# A minibinder at the strand edge of an acyl-CoA thioesterase

The surface covered by this 64-residue minibinder consisted of an exposed β-strand edge and the side of a neighbouring helix. The strand offered backbone groups for hydrogen bonding and a mixture of nonpolar, polar and charged side chains, while the helix added a largely hydrophobic patch. Both belonged to an acyl-CoA thioesterase from Chloroflexota. All structures and effects on binding described here were inferred by computation, not measured.

Target sequence: METNFPFALDITVRFAETDQMGVVHHASYIVWFEAGRVAWMGAAGLPYAQISNAGYNFAVVDVQCRYRAAIRFGDPVQVITRLVSLRSRQVEFAYEVVNSETGLLCAAGSTSHICVDNSGAMTRIPEWVAEGLTGNVKREA

Starting binder sequence: MLDVLLKVFAQFDGPVEEVRVRMVLHGHNAYVAFRGRFFELEVSDSGIKMRELTEEEFEAYMNQ

Modelled complex:
Amino acid sequence: METNFPFALDITVRFAETDQMGVVHHASYIVWFEAGRVAWMGAAGLPYAQISNAGYNFAVVDVQCRYRAAIRFGDPVQVITRLVSLRSRQVEFAYEVVNSETGLLCAAGSTSHICVDNSGAMTRIPEWVAEGLTGNVKREA
Amino acid sequence: MLDVLLKVFAQFDGPVEEVRVRMVLHGHNAYVAFRGRFFELEVSDSGIKMRELTEEEFEAYMNQ
Repeated sequence: METNFPFALDITVRFAETDQMGVVHHASYIVWFEAGRVAWMGAAGLPYAQISNAGYNFAVVDVQCRYRAAIRFGDPVQVITRLVSLRSRQVEFAYEVVNSETGLLCAAGSTSHICVDNSGAMTRIPEWVAEGLTGNVKREA
Repeated sequence: MLDVLLKVFAQFDGPVEEVRVRMVLHGHNAYVAFRGRFFELEVSDSGIKMRELTEEEFEAYMNQ
């Protein structure tokens, strides 16, 4: 059982993320994935700081991205994030980066994460985190 | 992770479209499709090793 709710985060493209032609660097899309995942977690009632303060972290172990169209400084951008898979020690998120004015899909990708403790050792995802990821905790009503 | 991504993307110069990348961060390996060619990159302290892949090899690494 996996939550599937999408969360759209508006991205303000920064000048430092672009080349001299105003085209966004490939690596910036991956930074936007992270921003989208953090926002998704917050919308799920699991702000990352709460998990970190409890002694758990999610370490990225796999990143994929397919780039389909360039993004330029000034473009209205959203990253849309979903939880794709939840296992005992691992989660996977998927992302779409879109031009929010035109609806053009500019990139799609995924990240996989393992749950680690403060020593860096892989550990089970705590039940309260897993319940939050699967939508058992209502968002603000 | 960002420093590895920047090193990988520095190997390729061209339009954003037609790029597919997978990075397996435990092994510091990246798999890139660029302009109809396919590559494996291994990132280490001594630099980057690059080898060309067949499409079949690339797709296998992308679907692990």

In the starting model, the binder's first strand ran antiparallel to the target's edge. Binder V19, V21, M23 and L25 made backbone hydrogen bonds with target Y67, C65, V63 and V61, respectively. From the binder's first helix, L5 rested against target I30, and F9 against target H26, A27 and Y67.

Each mutant was made from the template, meaning the best design at that point, and was compared with it.

## The paired strands and their borders

The V19N mutant ranked lower than the template. Besides pairing through its backbone, the binder's valine had rested against target H26 and Y67. The mutant could not be placed on the target with confidence, so its contacts were unknown. Asparagine is polar and less inclined than valine to form a strand, and either property may have been a handicap beside these rings.

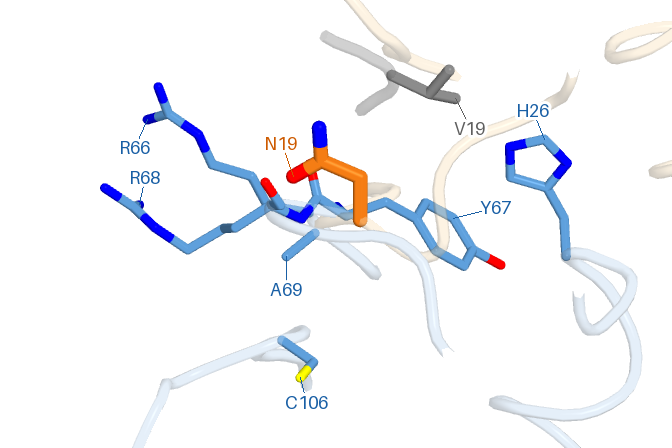
Binder swap V19N laid onto the template's pose near target H26, R66 and Y67, with the old side chain in gray, the new one in orange and target residues in blue. Dashes in these pictures mark polar contacts in a single prediction; the discussion ignores those that don't recur across predictions.

With M62L, in the binder's second helix, the modelled interaction got weaker. Methionine had only grazed target Q64, and the leucine version gave no reliable arrangement of the two proteins. Leucine is similarly nonpolar but branched and shorter in reach, although so faint a contact did not clearly explain the loss.

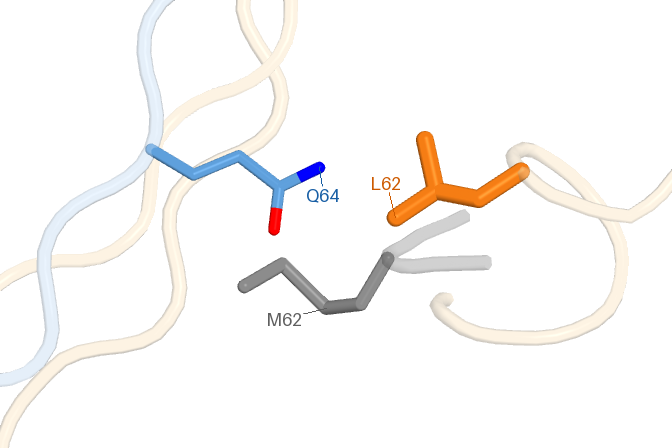
Binder swap M62L overlaid on the template's pose, beside target Q64.

Trimming a binder loop residue with V24A also lowered the ranking. The valine, just past the first strand, had lain at the fringe of target V61 and D62, whereas the mutant's position on the target was uncertain. A β-branched side chain favors an extended backbone, so valine may have helped to hold the end of the paired segment in shape.

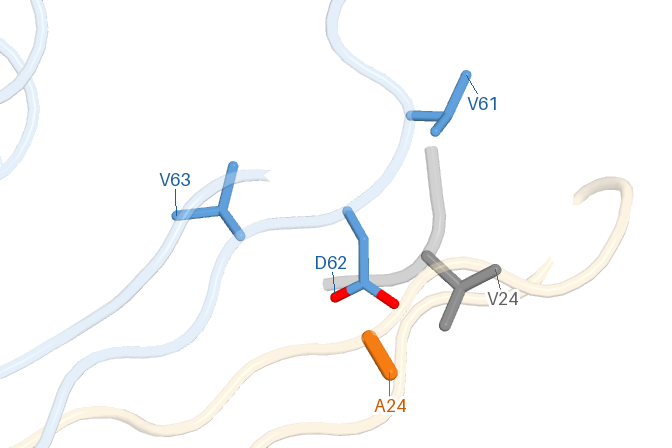
Binder swap V24A on the template's pose, with target V61, D62 and V63.

The swap H26V, further along that binder loop, weakened the modelled interaction. The binder's histidine had made glancing contact with target V61 and I114, and no dependable complex emerged with valine. Those neighbours were nonpolar, yet a more hydrophobic residue did not help. Histidine's shape or its effect on the loop may have mattered more.

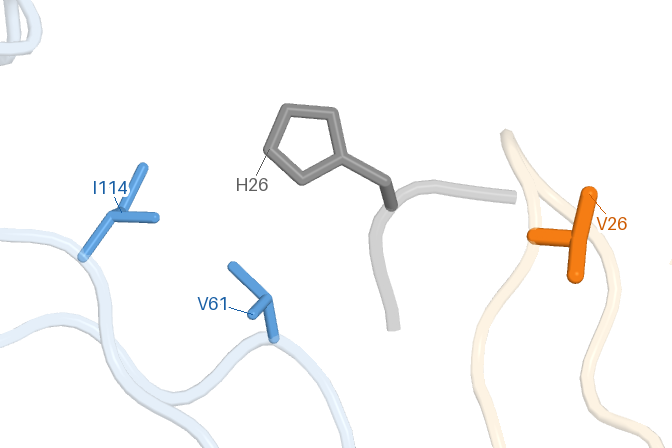
Binder swap H26V superimposed on the template's pose, near target V61 and I114.

R22L, in the binder's first strand, ranked below the template. Arginine had lain against target D62 and Q64 and formed a salt bridge with D62, while the leucine mutant had no well-defined placement. Leucine cannot pair with a carboxylate, so the missing positive charge was a plausible cause at this polar stretch of the edge.

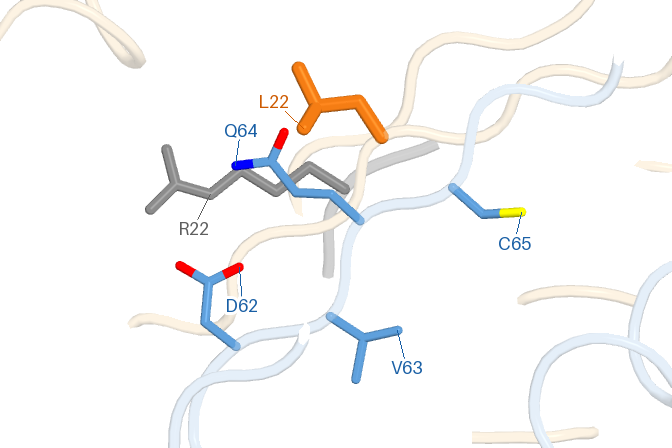
Binder swap R22L on the template's pose, alongside target D62 through C65.

The modelled interaction became weaker with E17P, near the start of the same strand. The binder's glutamate had leaned on target R68, and the prediction for proline was too uncertain to show contacts. The swap removed a negative charge beside an arginine. Proline also lacks a backbone NH and restricts the chain, which could have distorted the entry into the strand.

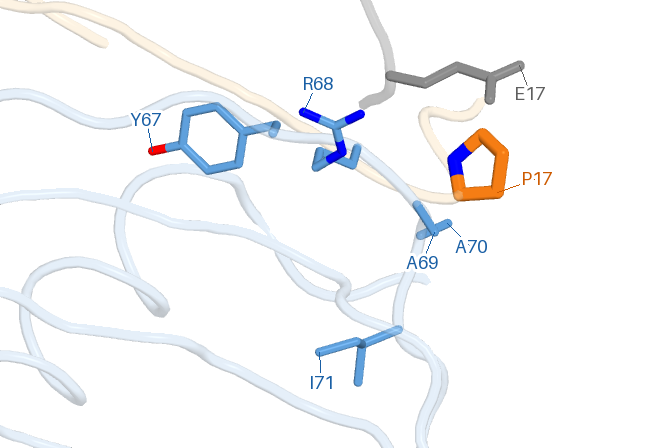
Binder swap E17P overlaid on the template's pose, with target Y67, R68 and A70.

L25W, in the loop after the binder's first strand, produced a lower-ranking mutant. Leucine had nestled against target V60 and V61 while its backbone bonded to V61. With tryptophan, no trustworthy fit was found. The broad, rigid indole was perhaps too bulky to occupy this spot while the backbones stayed paired.

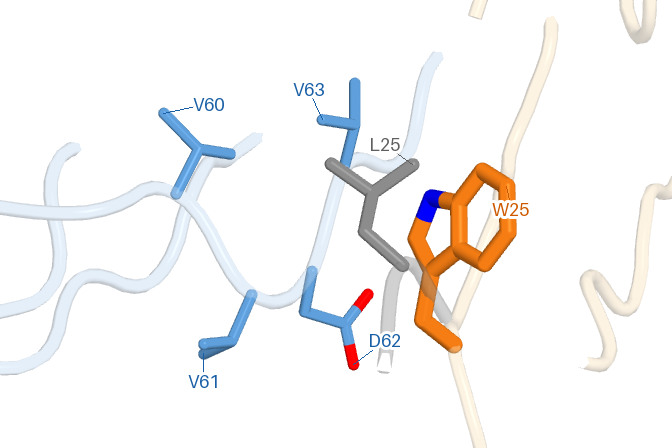
Binder swap L25W on the template's pose, next to target V60 through V63.

## The helical face and positions outside the contact surface

With D3E, in the binder's first helix, the mutant ranked far higher and became the template. Neither aspartate nor glutamate kept a steady contact with the target, but the binder shifted and gained contacts elsewhere. Binder L2 settled against target V31, the backbone of binder V16 hydrogen-bonded to target H26, and binder R20 formed a salt bridge with target D62. In the starting model, R20 had sat close to the like charge of target R66.

Glutamate generally suits a helix better than aspartate, so the swap may have acted through the binder's own structure. The new contacts offered a reason for the gain, although they did not reveal how an extra methylene brought about the move.

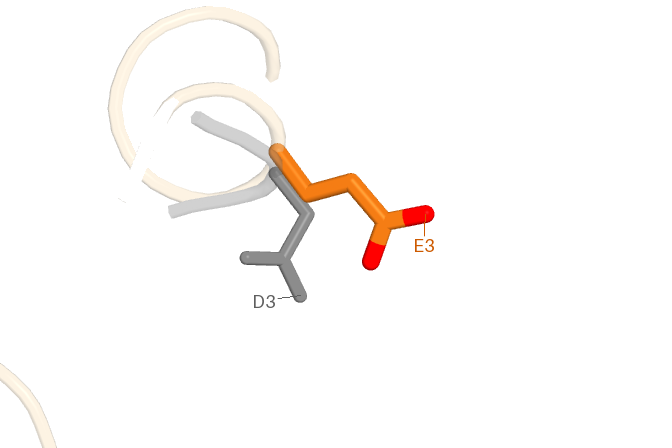
Binder swap D3E, with no target residue close enough to be drawn.

E40M, in the binder's third strand, strengthened the modelled interaction and was carried forward with D3E. This position had no lasting contact with the target before or after the swap, so the interface gave no direct explanation. Removing a negative charge or changing the packing on the binder's own sheet might have contributed.

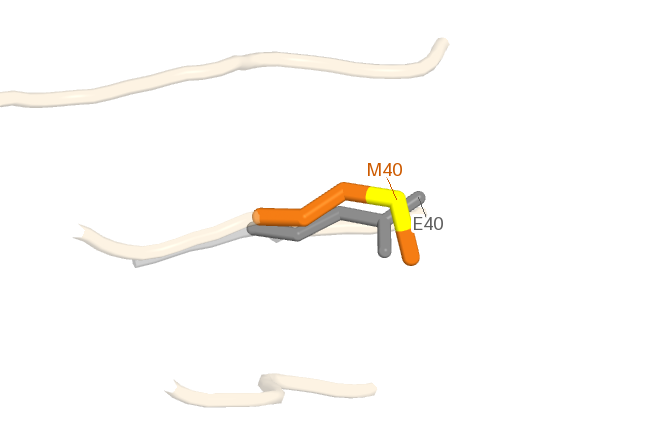
Binder swap E40M, shown without target residues because none lay nearby.

The L6K mutant ranked far lower than this template. Both the old leucine and the new lysine, on the binder's first helix, only brushed target A27. The binder moved, however, and binder M1 lost its contact with target V63. Also gone were the hydrogen bond from binder V16 to target H26 and the salt bridge from binder R20 to target D62. A charge at the margin of the hydrophobic face probably disturbed how the whole binder was seated.

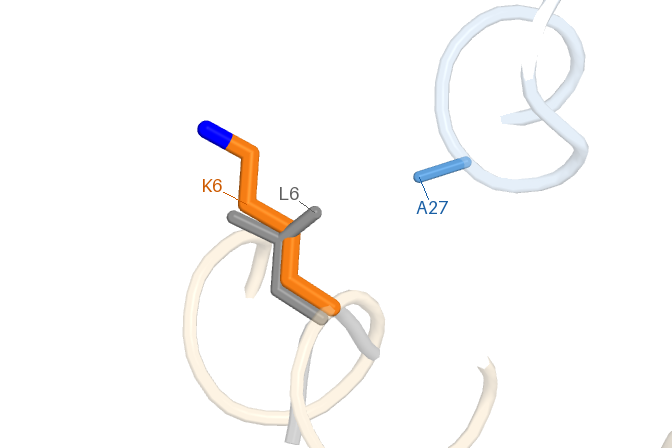
Binder swap L6K beside target A27.

Enlarging an aromatic residue on that helix with F9W made the modelled interaction much weaker. The binder's phenylalanine had fitted against target H26, A27 and Y67, spanning the target's helix and strand. The tryptophan mutant could not be positioned reliably. The junction seemed to require a particular ring size and shape, which the larger indole did not match.

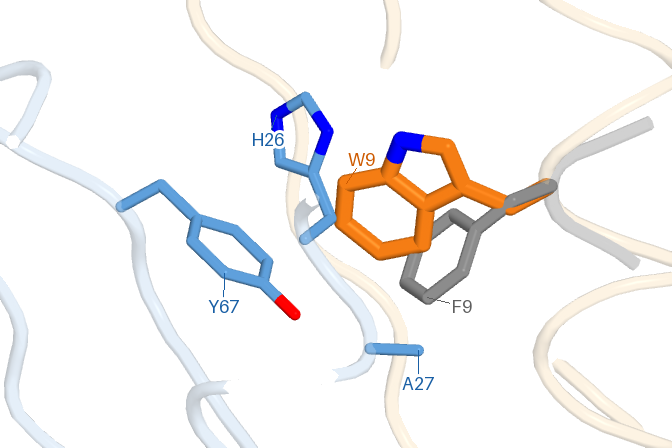
Binder swap F9W laid onto the template's pose, among target H26, A27 and Y67.

L5R, one helical turn earlier, fell far below the template in rank. The binder's leucine had made a hydrophobic contact with target I30, and arginine left the geometry of the complex unresolved. Keeping the old arrangement would probably have meant burying a charged group against a nonpolar surface, with little to repay its loss of water.

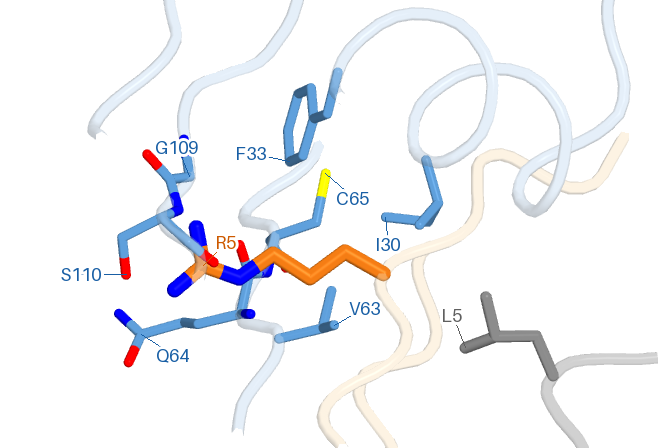
Binder swap L5R on the template's pose, near target I30, F33, V63 and C65.

Reversing a charge in a binder loop with D45K raised the ranking, and this swap joined D3E and E40M in the template. Neither aspartate nor lysine engaged the target consistently, leaving the gain unexplained by contacts. Like E40M, the swap made the binder's net charge more positive. A long-range electrostatic effect was therefore possible, as was a local effect on the loop.

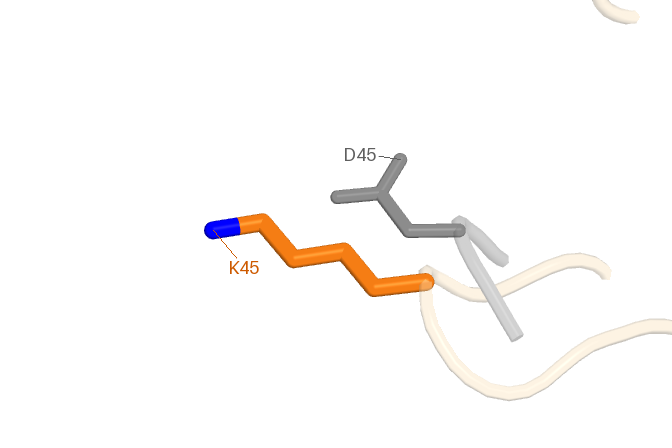
Binder swap D45K, with no target residue within drawing range.

## The strand edge and the flanking loop and helix

V19F ranked far lower than the updated template. By this stage the backbone of binder V19 paired with target C65 instead of Y67, a change of register that probably dated from the shift seen with D3E. The phenylalanine mutant yielded no credible placement, perhaps because its ring crowded the paired strands. Taken with V19N, the result suggested a preference for a compact, nonpolar, strand-forming residue, although the two swaps were tested in different registers.

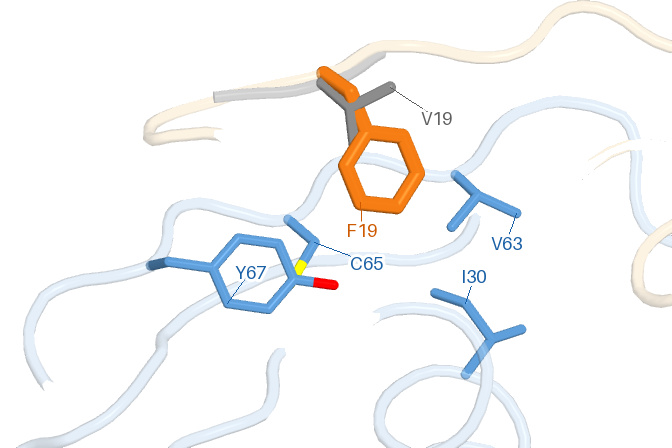
Binder swap V19F with target I30, V63, C65 and Y67.

The modelled interaction weakened sharply with P15T, in the loop leading into the binder's first strand. Proline had only skimmed target H26, and it was unclear where the threonine mutant would sit. That contact seemed too slight to account for the loss. Proline's rigidity may instead have held the neighbouring binder V16 in position against the target.

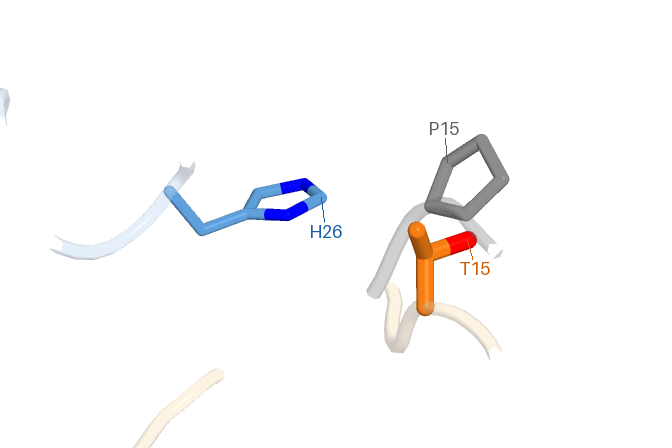
Binder swap P15T near target H26.

When M62L was made again, now in the newer template, it ranked far lower. The binder's methionine, which had once only grazed target Q64, now lay against it, and leucine again gave no convincing complex. The losses in both backgrounds were consistent with a need for methionine's long, flexible chain, either to reach the target or to seat the binder's second helix.

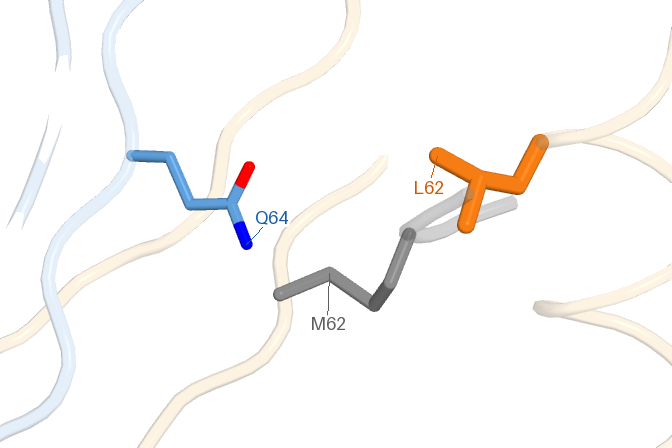
Binder swap M62L overlaid on the newer template's pose, beside target Q64.

R22K kept the positive charge in the binder's first strand and made the modelled interaction much weaker. Arginine had formed a salt bridge with target D62, whereas lysine made only marginal contact with target V61 and D62. Since both leucine and lysine fell short here, charge alone appeared insufficient. Arginine's longer reach and its flat guanidinium group, which can engage both oxygens of a carboxylate, probably suited this site.

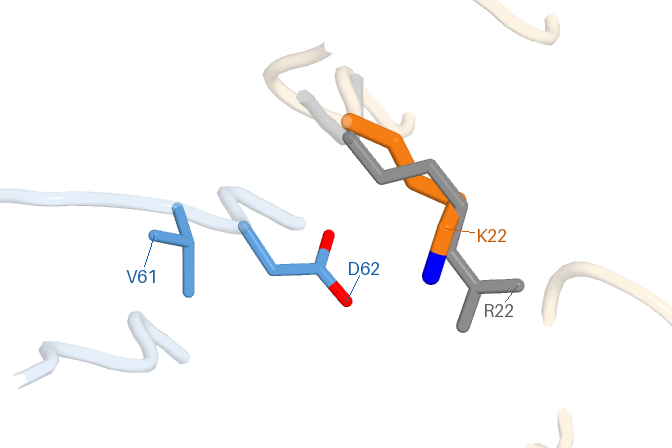
Binder swap R22K facing target V61 and D62.

A large drop in rank followed V16Y, in the loop before the binder's first strand. Valine had tucked against target H26 and Y67, with its backbone hydrogen-bonded to H26. The tyrosine mutant's placement remained in doubt. Tyrosine has the same backbone groups, but its much larger side chain may have kept the loop from approaching closely enough to use them.

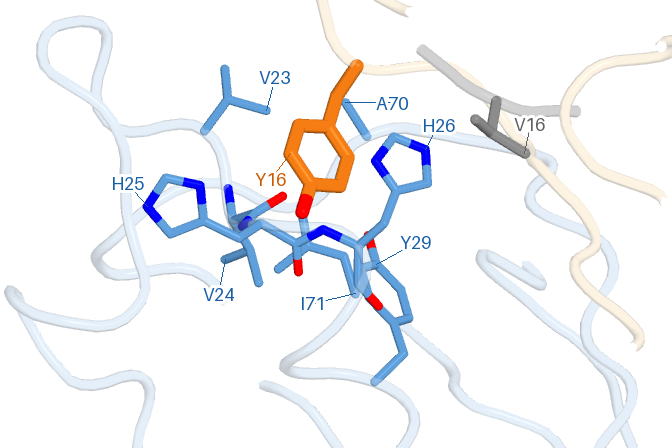
Binder swap V16Y on the template's pose, near target H25, H26, Y29 and A70.

## The interface as a whole

The best design carried D3E+E40M+D45K. It ranked far higher than the starting binder, and its interface was predicted with confidence.

Final binder sequence: MLEVLLKVFAQFDGPVEEVRVRMVLHGHNAYVAFRGRFFMLEVSKSGIKMRELTEEEFEAYMNQ

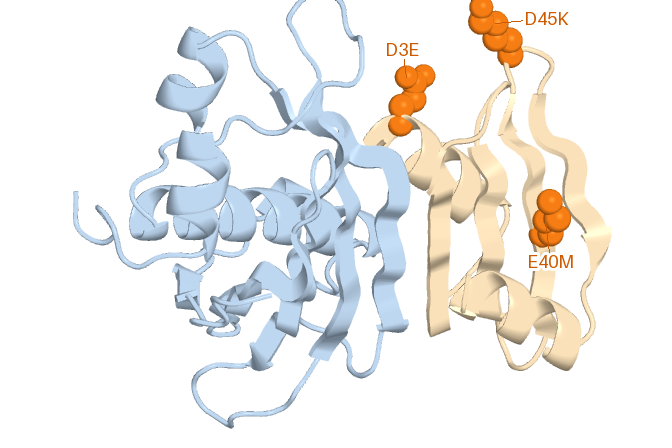
The whole final complex, with the target in pale blue, the binder in pale orange and the side chains changed by D3E+E40M+D45K as orange spheres.

The predictions favored a binder strand that continued the target's sheet. In the final model, binder E17, V19, V21 and M23 paired through their backbones with target Y67, C65, V63 and V61, respectively, a register two residues away from the starting one. Complementary charges accompanied this pairing, with binder E18 opposite target R66, and binder R20 and R22 opposite target D62. Arginine was preferred to both alternatives tried at binder position 22, and methionine to leucine at binder position 62, beside target Q64.

Over the target's helix, the predictions favored closely fitted nonpolar side chains. Binder L2, L5 and L6 covered target V31, I30 and A27, respectively, while binder M1 lay against the valines of the target's strand. Binder F9 and V16 met target H26 and Y67, with binder P15 possibly bracing the loop.

The changes to avoid, by these predictions, were positive charge at binder positions 5 and 6, larger aromatic side chains at 9, 16, 19 and 25, and poor strand formers at 17 and 19. Even the lightly engaged binder residues P15, V24 and H26 fared better than their replacements. Every gain came from a position with no steady target contact, so the predictions favored keeping the paired strand, its salt bridges and the compact hydrophobic face, while varying the binder outside them.